# Designing a minibinder against an Actinomycetes DUF5753 domain-containing protein

Target sequence: MRRLFRPRGRAPGPETAARHSPSPELDDCRRELARWQRHADSFERELTRVSFERAHLLAWLAALHPSSAVVTPAAGAGPDGTHLLRLVAGGRQLSWRLPPRDIPLFAHVPYTEHAMGHGQRDGPTAVEQAAHIRSHTRLLALEGTLFATPAERRPQARSTEH

Starting binder sequence: MITLEEFKKELVELLEKYIDLLIEYLKVREEIDESEDPEDLIEEAKEIKEELKEVKKEIKDLLKKFKEQTKGSKEHRKLRKNIKIMLKIMEKME

Modelled complex:
């Protein structure tokens, strides 16, 4: 005897099947869709919040090293577009992309209108961006430039020491 | 009363702790996006978020403590200005 894999109500028209049996299945699908829609909305809000947390962390780092921080427009972006935050840390030059909504957080950072590069548009995810900040936090502390004024900074040319 | 060097060390340690938690949070969020049953991961993310709030408070308290300790000192005037900026940024994070 061959077993037919037919749900109850499949052979009749869809509307007839819906009245007798598919209502629970359709209701389950609707609940599942609504659940995923709520998850998507929640995720979008959290992603925005996490991007905001990243921006504040960068603004903190820039406040720690005001003489080594600069904001510029990204190359190819207008004055209202993506910007770059650049920091010098441990003889290295680091940059992060700033969306327009984050620029007001960097009012304490020197600004130059001359774009200094394309930035890392295809660069790291939020995790990678946070990891980059993390890896250089200790370097900033070890270099002794934390809270240094421009007159107190050592020359940037440390290339001979590698 | 803490020294400038102790303040710097404690601040860097708290910043590193904050960033480590942020990285952990971001990884959990990525796992939630890929999971068919994310409920335990969502709860983990909530716990990390509470730890982030606690570390932010510790950073804020450290900044306020050192700012108050150095009040009136000409030697630390520029540092207090930078601390004020950091505290202002932290207010906007709320």
């Amino acid at each position: 005897m061959r077993r037919l894999f037919r749900p109850r109500g499949r052979a009749p028209g869809p509307e007839t099947a819906a009245r007798h049996s598919p209502s629970p299945e359709l209701d389950d699908c609707r609940r599942e869709l609504a659940r995923w829609q709520r998850h998507a909305d929640s995720f979008e809000r959290e992603l925005t919040r996490v991007s905001f947390e990243r921006a504040h962390l960068l603004a903190w780092l820039a406040a720690l090293h005001p003489s080594s921080a600069v904001v510029t427009p990204a190359a190819g972006a207008g004055p209202d577009g993506t910007h770059l935050l650049r920091l010098v840390a441990g003889g290295r030059q680091l940059s992060w992309r700033l969306p327009p909504r984050d620029i007001p957080l960097f009012a304490h950072v020197p600004y130059t209108e001359h774009a200094m590069g394309h930035g890392q548009r295809d660069g790291p995810t939020a995790v990678e961006q946070a990891a980059h900040i993390r890896s250089h936090t200790r370097l900033l502390a070890l270099e002794g430039t934390l809270f240094a004024t421009p007159a107190e900074r050592r020359p940037q040319a440390r290339s001979t020491e590698h | 009363m803490i020294t400038l060097e102790e303040f710097k060390k404690e601040l860097v340690e708290l910043l590193e702790k904050y960033i480590d938690l942020l990285i952990e949070y971001l990884k959990v969020r990525e796992e939630i996006d890929e999971s068919e049953d994310p409920e335990d991961l969502i709860e983990e993310a909530k716990e990390i978020k509470e730890e982030l709030k606690e570390v932010k408070k510790e950073i804020k308290d450290l900044l306020k403590k050192f700012k108050e300790q150095t009040k009136g000192s000409k030697e630390h005037r520029k540092l207090r200005k930078n601390i004020k900026i950091m505290l202002k940024i932290m207010e906007k994070m709320e």

All structures and binding outcomes here are computational predictions, and none has been measured.

## Trial 1

On binder helix 1, L15 touches target W60, E16 forms salt bridges with target R134 and R138, and L26 rests against target V50, A126 and V127. Does L15V+E16K+L26M undermine what the starting design does well?

Yes, it undermines predicted binding. V15 shifts to target T137, K16 only grazes that residue, and M26 keeps leucine's partners. Losing the salt bridges and the W60 contact may both contribute.

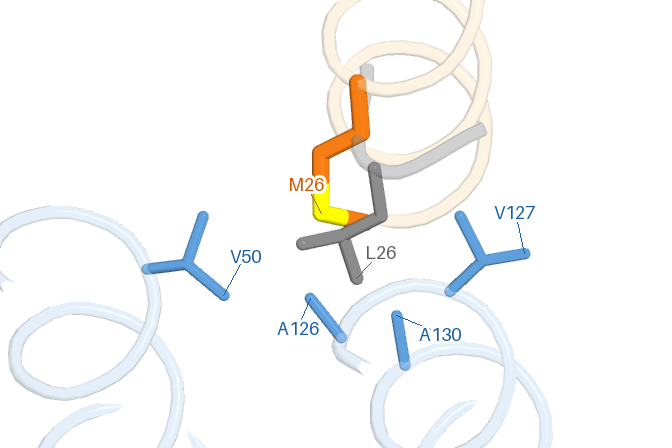
L26M beside target V50, A126, V127 and A130, with the old side chain gray, the new one orange and target residues blue. Dashes in these pictures mark polar contacts in a single prediction; the discussion ignores those that don't recur across predictions.

## Trial 2

M93, on binder helix 3, lies against target H56 and W60. Is M93S likely to harm binding?

No, it is predicted to be neutral, and is not kept. S93 retains only the H56 contact, suggesting that a long hydrophobic side chain is dispensable here.

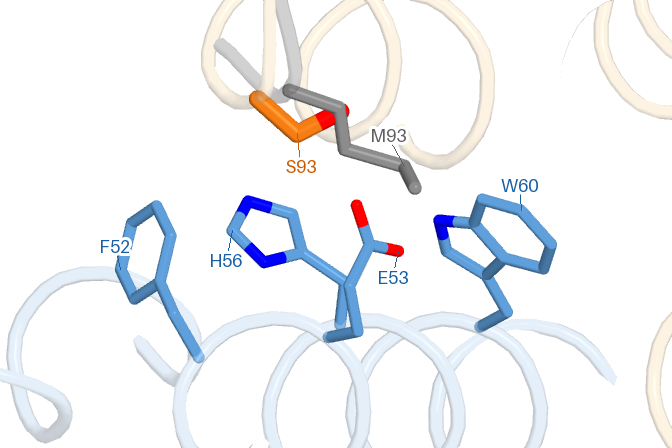
M93S with target F52, E53, H56 and W60.

## Trial 3

On binder helix 1, I19 nestles among target L57, I133 and R134, while D33 grazes target F43. How does I19R+D33T fare against the best design so far?

It fares far worse in the prediction, with no reliable placement on the target. Forcing a positive charge into a largely hydrophobic site beside R134 is a plausible cause, though D33T is not tested separately.

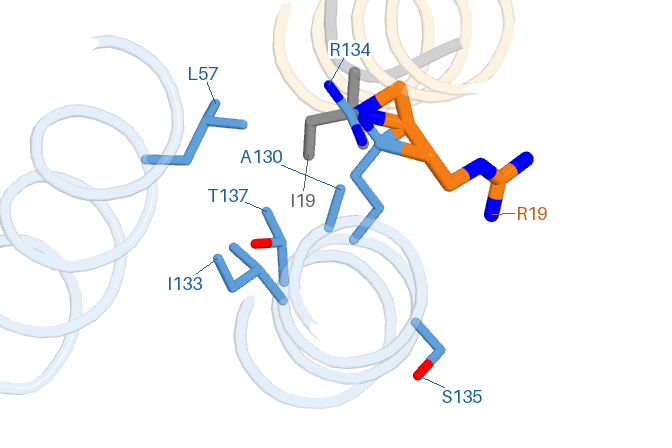
I19R with target L57, I133, R134 and T137.

## Trial 4

Binder Y18 hydrogen-bonds to target E53 and touches L57 and W60; its neighbor I19 meets target L57, I133 and R134. Is Y18F+I19Y a stronger or weaker binder than the best design so far?

Much weaker, by prediction, and no dependable complex emerges. Phenylalanine lacks the hydrogen-bonding hydroxyl, and tyrosine may be too bulky for position 19. Either could be responsible.

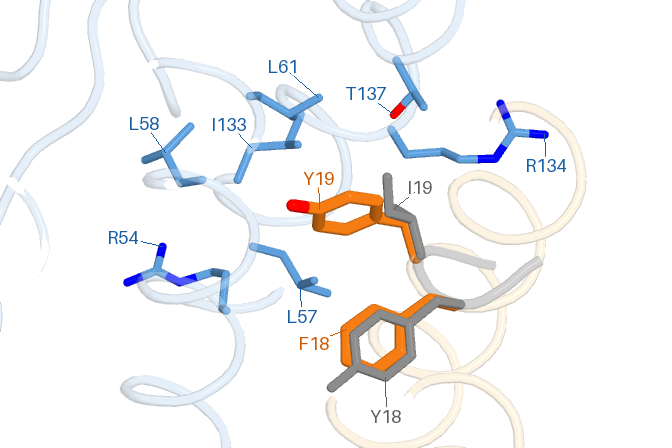
Y18F+I19Y with target R54, L57, I133 and R134.

## Trial 5

L79, on binder helix 3, leans on target F147. If you tried L79Y, what outcome would you anticipate?

Essentially no change in predicted binding, so leucine stays. Y79 also touches F147, and its aromatic ring apparently adds little.

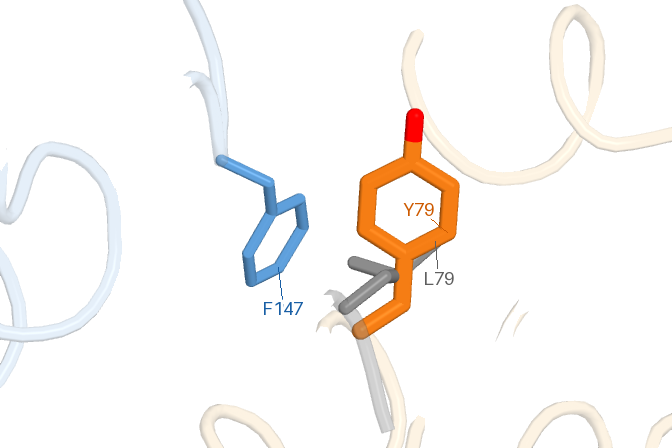
L79Y beside target F147.

## Trial 6

On binder helix 3, M86 contacts target W60 and L64, and M93 contacts target H56 and W60. Does M86P+M93F undermine the best design so far?

No, it is predicted to keep pace, though it is not adopted. P86 touches target A59 and W60 and makes a backbone hydrogen bond to H56, while F93 meets target R49 and F52. Binder L11, L63 and I83 gain contact with W60 as binder I89 loses it. Proline often distorts helices, and the gains and losses of this rearrangement may cancel.

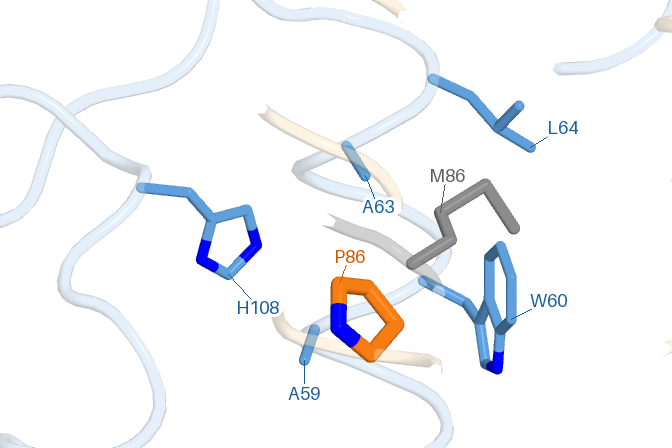
M86P with target A59, W60, A63 and L64.

## Trial 7

L22, on binder helix 1, only brushes target E53, L57 and A130. Is L22Y likely to harm binding?

No, it is predicted to be beneficial, and it is carried forward. Y22 settles against those same residues and hydrogen-bonds to the backbone of target V50. The larger ring probably fills space that leucine leaves open, while bringing a hydroxyl to a polar partner.

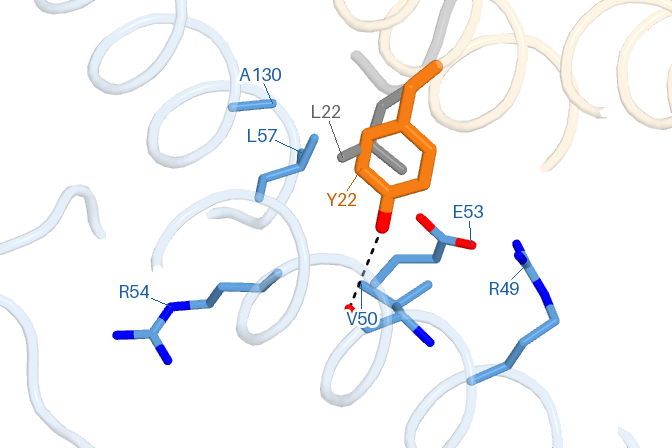
L22Y with target V50, E53, L57 and A130.

## Trial 8

Binder Y18 hydrogen-bonds to target E53 and touches L57. Binder L63, on helix 2, has no lasting target contact, and binder L79 meets target F147. How does Y18K+L63M+L79Y fare against the best design so far?

It is predicted to fare far worse, and its position on the target is uncertain. Since L79Y alone is neutral in trial 5, suspicion falls on losing the Y18 ring and hydroxyl, although L63M could disturb the binder's own packing.

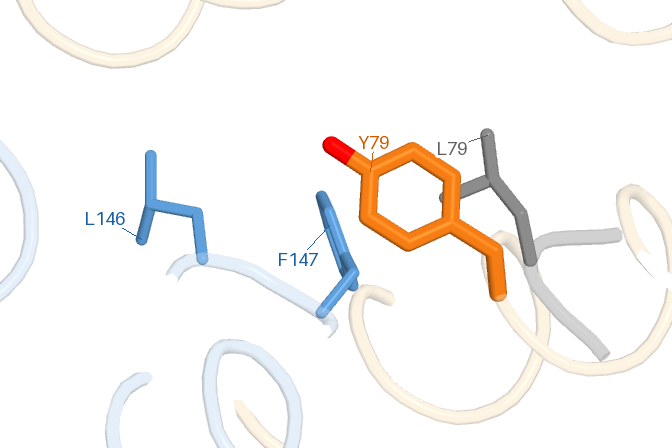
L79Y, overlaid on the earlier design's pose, with target L146 and F147.

## Trial 9

Binder L26 sits against target V50, A126 and V127, and binder M86 against target W60, L64 and F147. Is L26V+M86V stronger or weaker than the best design so far?

Weaker, according to the prediction. V26 keeps the same partners, but V86 no longer reaches F147, and binder I59 loses target W60. Short, branched valines may fill these sites less well and suit helices poorly, outweighing contacts gained elsewhere.

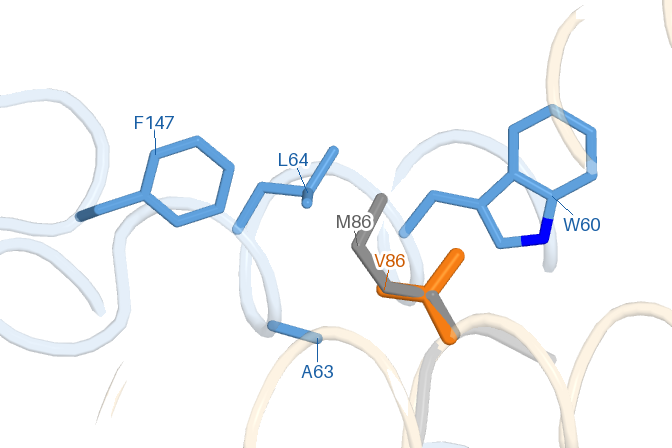
M86V with target W60, A63, L64 and F147.

## Trial 10

Binder L11, on helix 1, and N82, on helix 3, both touch target F147. What would you anticipate from L11F+N82R?

An improvement in predicted binding, and both substitutions are kept. F11 spans target L64 and F147, while R82 lies against target P66 and hydrogen-bonds to the backbone of A148. The gain may come from broader hydrophobic coverage, arginine's long polar reach, or both.

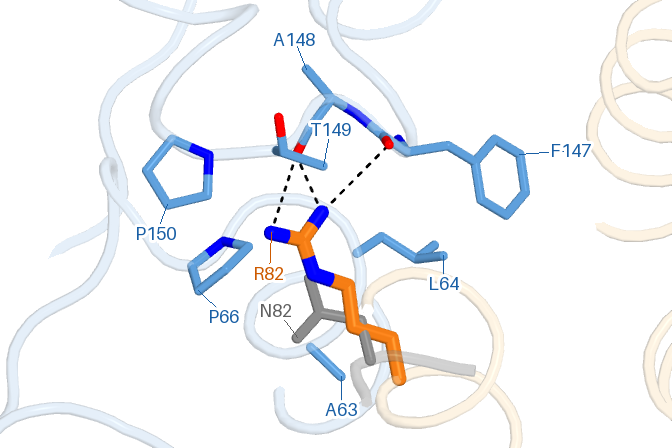
N82R with target L64, P66, F147 and A148.

## Trial 11

Binder E16 forms a salt bridge with target R134, and binder I19 touches target L57, R134 and T137. Does E16L+I19V undermine the best design so far?

Yes, modelled binding suffers. L16 trades the salt bridge for contact with T137, which the shorter V19 no longer reaches. Lost charge pairing and looser packing are both possible causes.

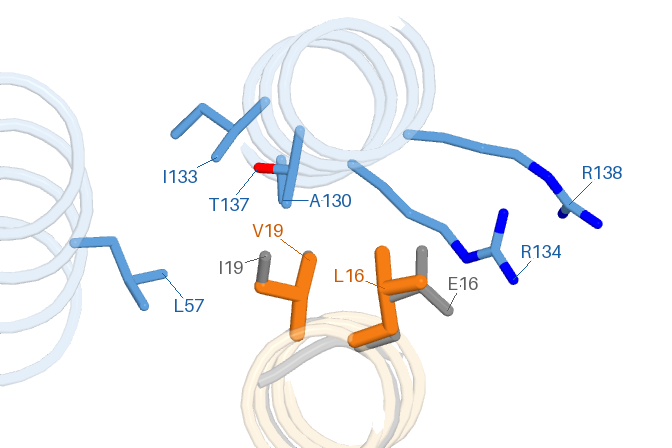
E16L+I19V with target L57, R134, T137 and R138.

## Trial 12

I23, on binder helix 1, rests on target A130. Is I23V likely to harm binding?

Yes, it is predicted to be harmful. V23 still touches A130, while a salt bridge between binder K49 and target E46 disappears elsewhere. The local contacts do not explain the decline.

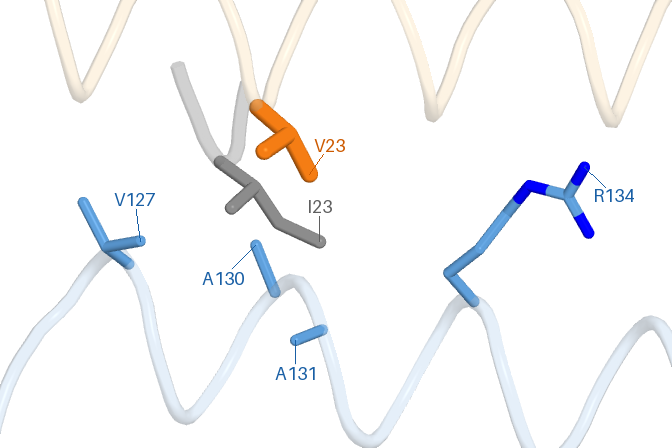
I23V with target V127, A130, A131 and R134.

## Trial 13

F7, on binder helix 1, meets target F147, and I89, on binder helix 3, meets target H56, A59 and W60. How does F7Q+I89L fare against the best design so far?

It fares far worse computationally, yielding no trustworthy bound arrangement. Polar glutamine may weaken the hydrophobic cluster around F147, but leucine's different shape at position 89 could also matter.

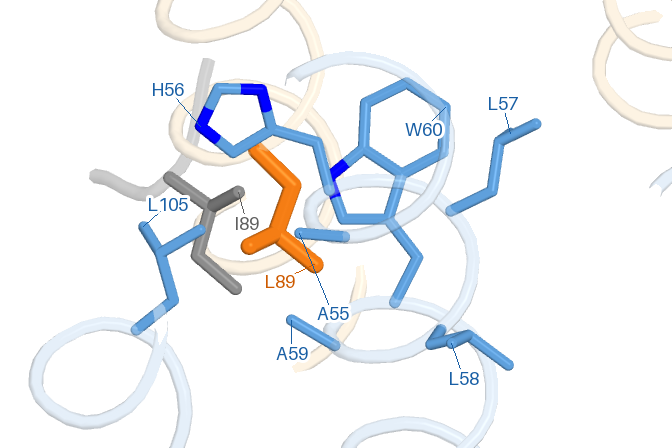
I89L, overlaid on the earlier design's pose, with target H56, A59 and W60.

## Trial 14

On binder helix 2, L52 makes no consistent target contact and I59 touches target W60. Binder M86 contacts target W60 and L64, with a backbone hydrogen bond to W60. Is L52K+I59L+M86L stronger or weaker than the best design so far?

Stronger, by prediction, and all three are carried forward. K52 forms a salt bridge with target E53, taking over from binder K56 despite the like charge of target R49 nearby. L59 keeps W60, and L86 adds target F147 to methionine's contacts. Charge pairing or a snugger hydrophobic fit could explain the gain, but no single substitution can be credited.

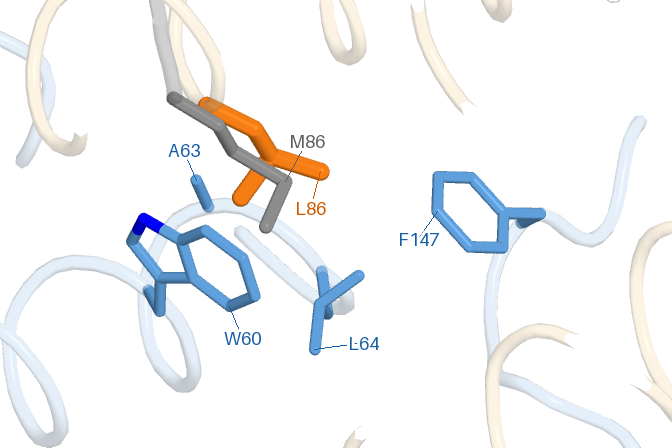
M86L with target W60, A63, L64 and F147.

## Trial 15

Binder E16 now pairs with target R134 and R138, and binder L79 touches target F147. If you tried E16L+L79V, what would you anticipate?

Essentially no change in computed binding, so neither is kept. L16 contacts target T137, V79 retains F147, and binder K78 picks up target T149. The E16 salt bridges seem replaceable in this setting, perhaps because new packing compensates.

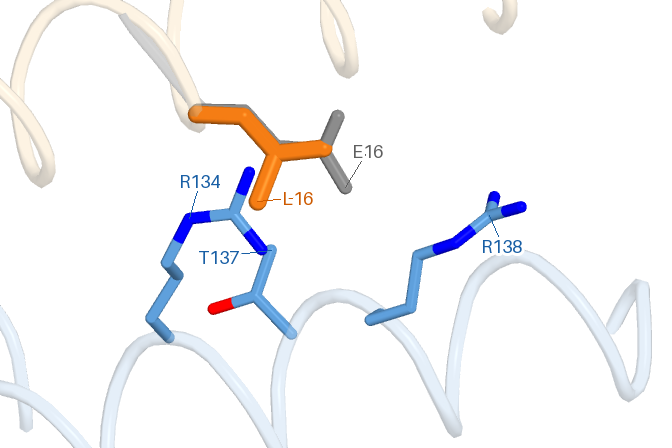
E16L with target R134, T137 and R138.

## Trial 16

T70, on binder helix 2, has no stable contact with the target. Does T70I undermine the best design so far?

No, predicted binding keeps pace, and threonine stays. I70 does not engage the target either, which probably explains the indifference.

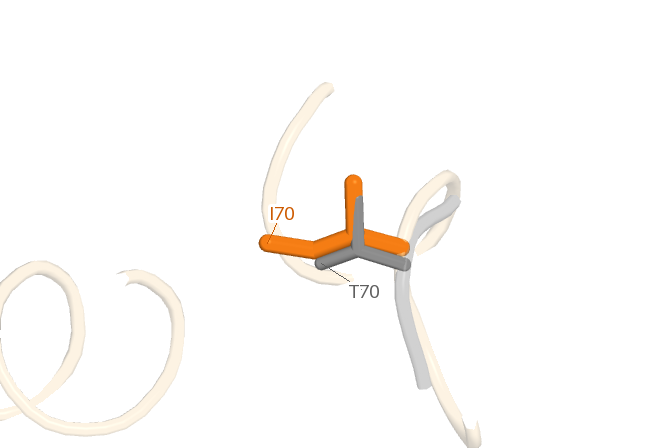
T70I, with no target residue near enough to draw.

## Trial 17

Binder I23 now touches target A130 and R134. Is I23V likely to harm binding in this design?

No, here it is predicted to be neutral, and isoleucine stays. V23 keeps only A130, while binder E30 gains contact with target V127. Set beside trial 12, this suggests that the cost of shortening this side chain depends on the surrounding design.

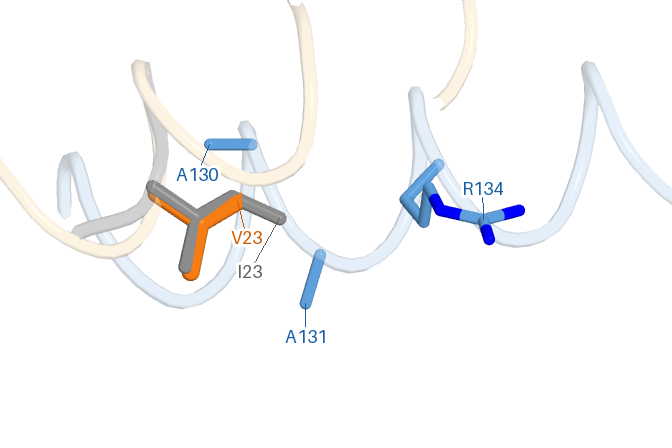
I23V with target A130, A131 and R134.

## Trial 18

Binder E16 forms salt bridges with target R134 and R138, and binder L26 lies against target V50, A126 and V127. How does E16L+L26V fare against the best design so far?

It is predicted to fare worse. L16 touches target T137 and R138 without salt bridges, V26 loses V50, and binder K8 loses target F147. Because E16L is tolerated in trial 15, L26V is the likelier cause, though neither is tested alone.

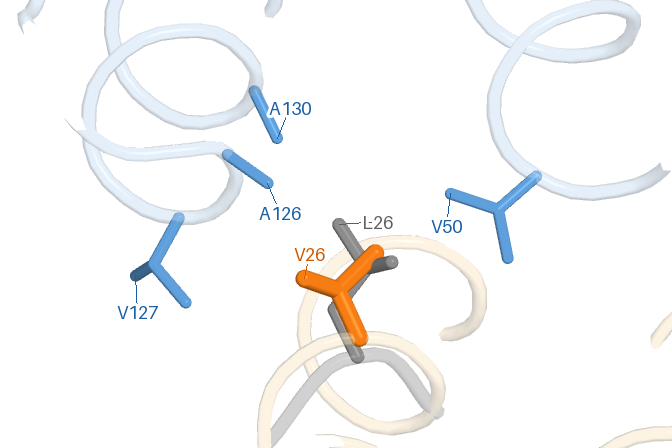
L26V with target V50, A126, V127 and A130.

## What this target wants from a binder

The best design overall comes from trial 14 and carries L11F+L22Y+L52K+I59L+N82R+M86L. It is predicted to bind far better than the starting design, with a confidently modelled interface.

Final binder sequence: MITLEEFKKEFVELLEKYIDLYIEYLKVREEIDESEDPEDLIEEAKEIKEEKKEVKKELKDLLKKFKEQTKGSKEHRKLRKRIKILLKIMEKME

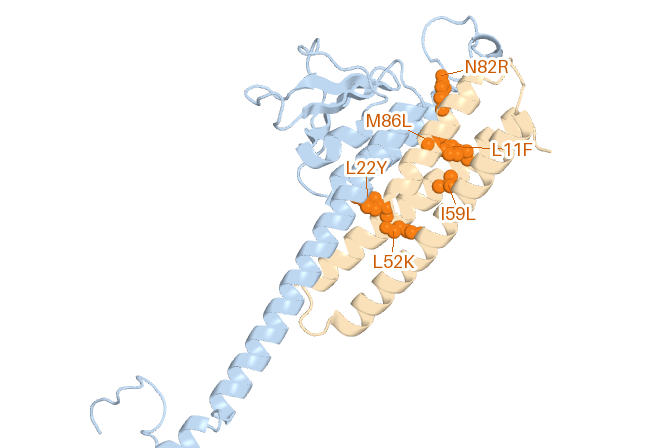
The final complex, with the target pale blue, the binder pale orange and side chains that differ from the start as orange spheres.

Along binder helix 1, the predictions favor tyrosines at 18 and 22, which combine packing against target L57 with hydrogen bonds to target E53 and the V50 backbone. L22Y is the only gain traced to a single substitution. The best design also keeps isoleucine at 19 and 23, leucine at 26, and acidic residues at 16 and 20 facing target R134, although E16 can sometimes be replaced.

The target's hydrophobic patch of W60, L64 and F147 appears best covered by phenylalanines at binder positions 7 and 11 and aliphatic side chains at 15, 59, 86 and 89. Long basic side chains accompany the gains too, with binder K52 reaching target E53 and binder R82 reaching the target backbone. Binder positions 70, 79 and 93 tolerate the changes tried.

The predictions disfavor variants with arginine or tyrosine at binder position 19, loss of tyrosine at 18, glutamine at 7, lysine at 16 or valine at 26. These warnings all come from combined substitutions, so each is a reason for caution rather than a proven individual effect.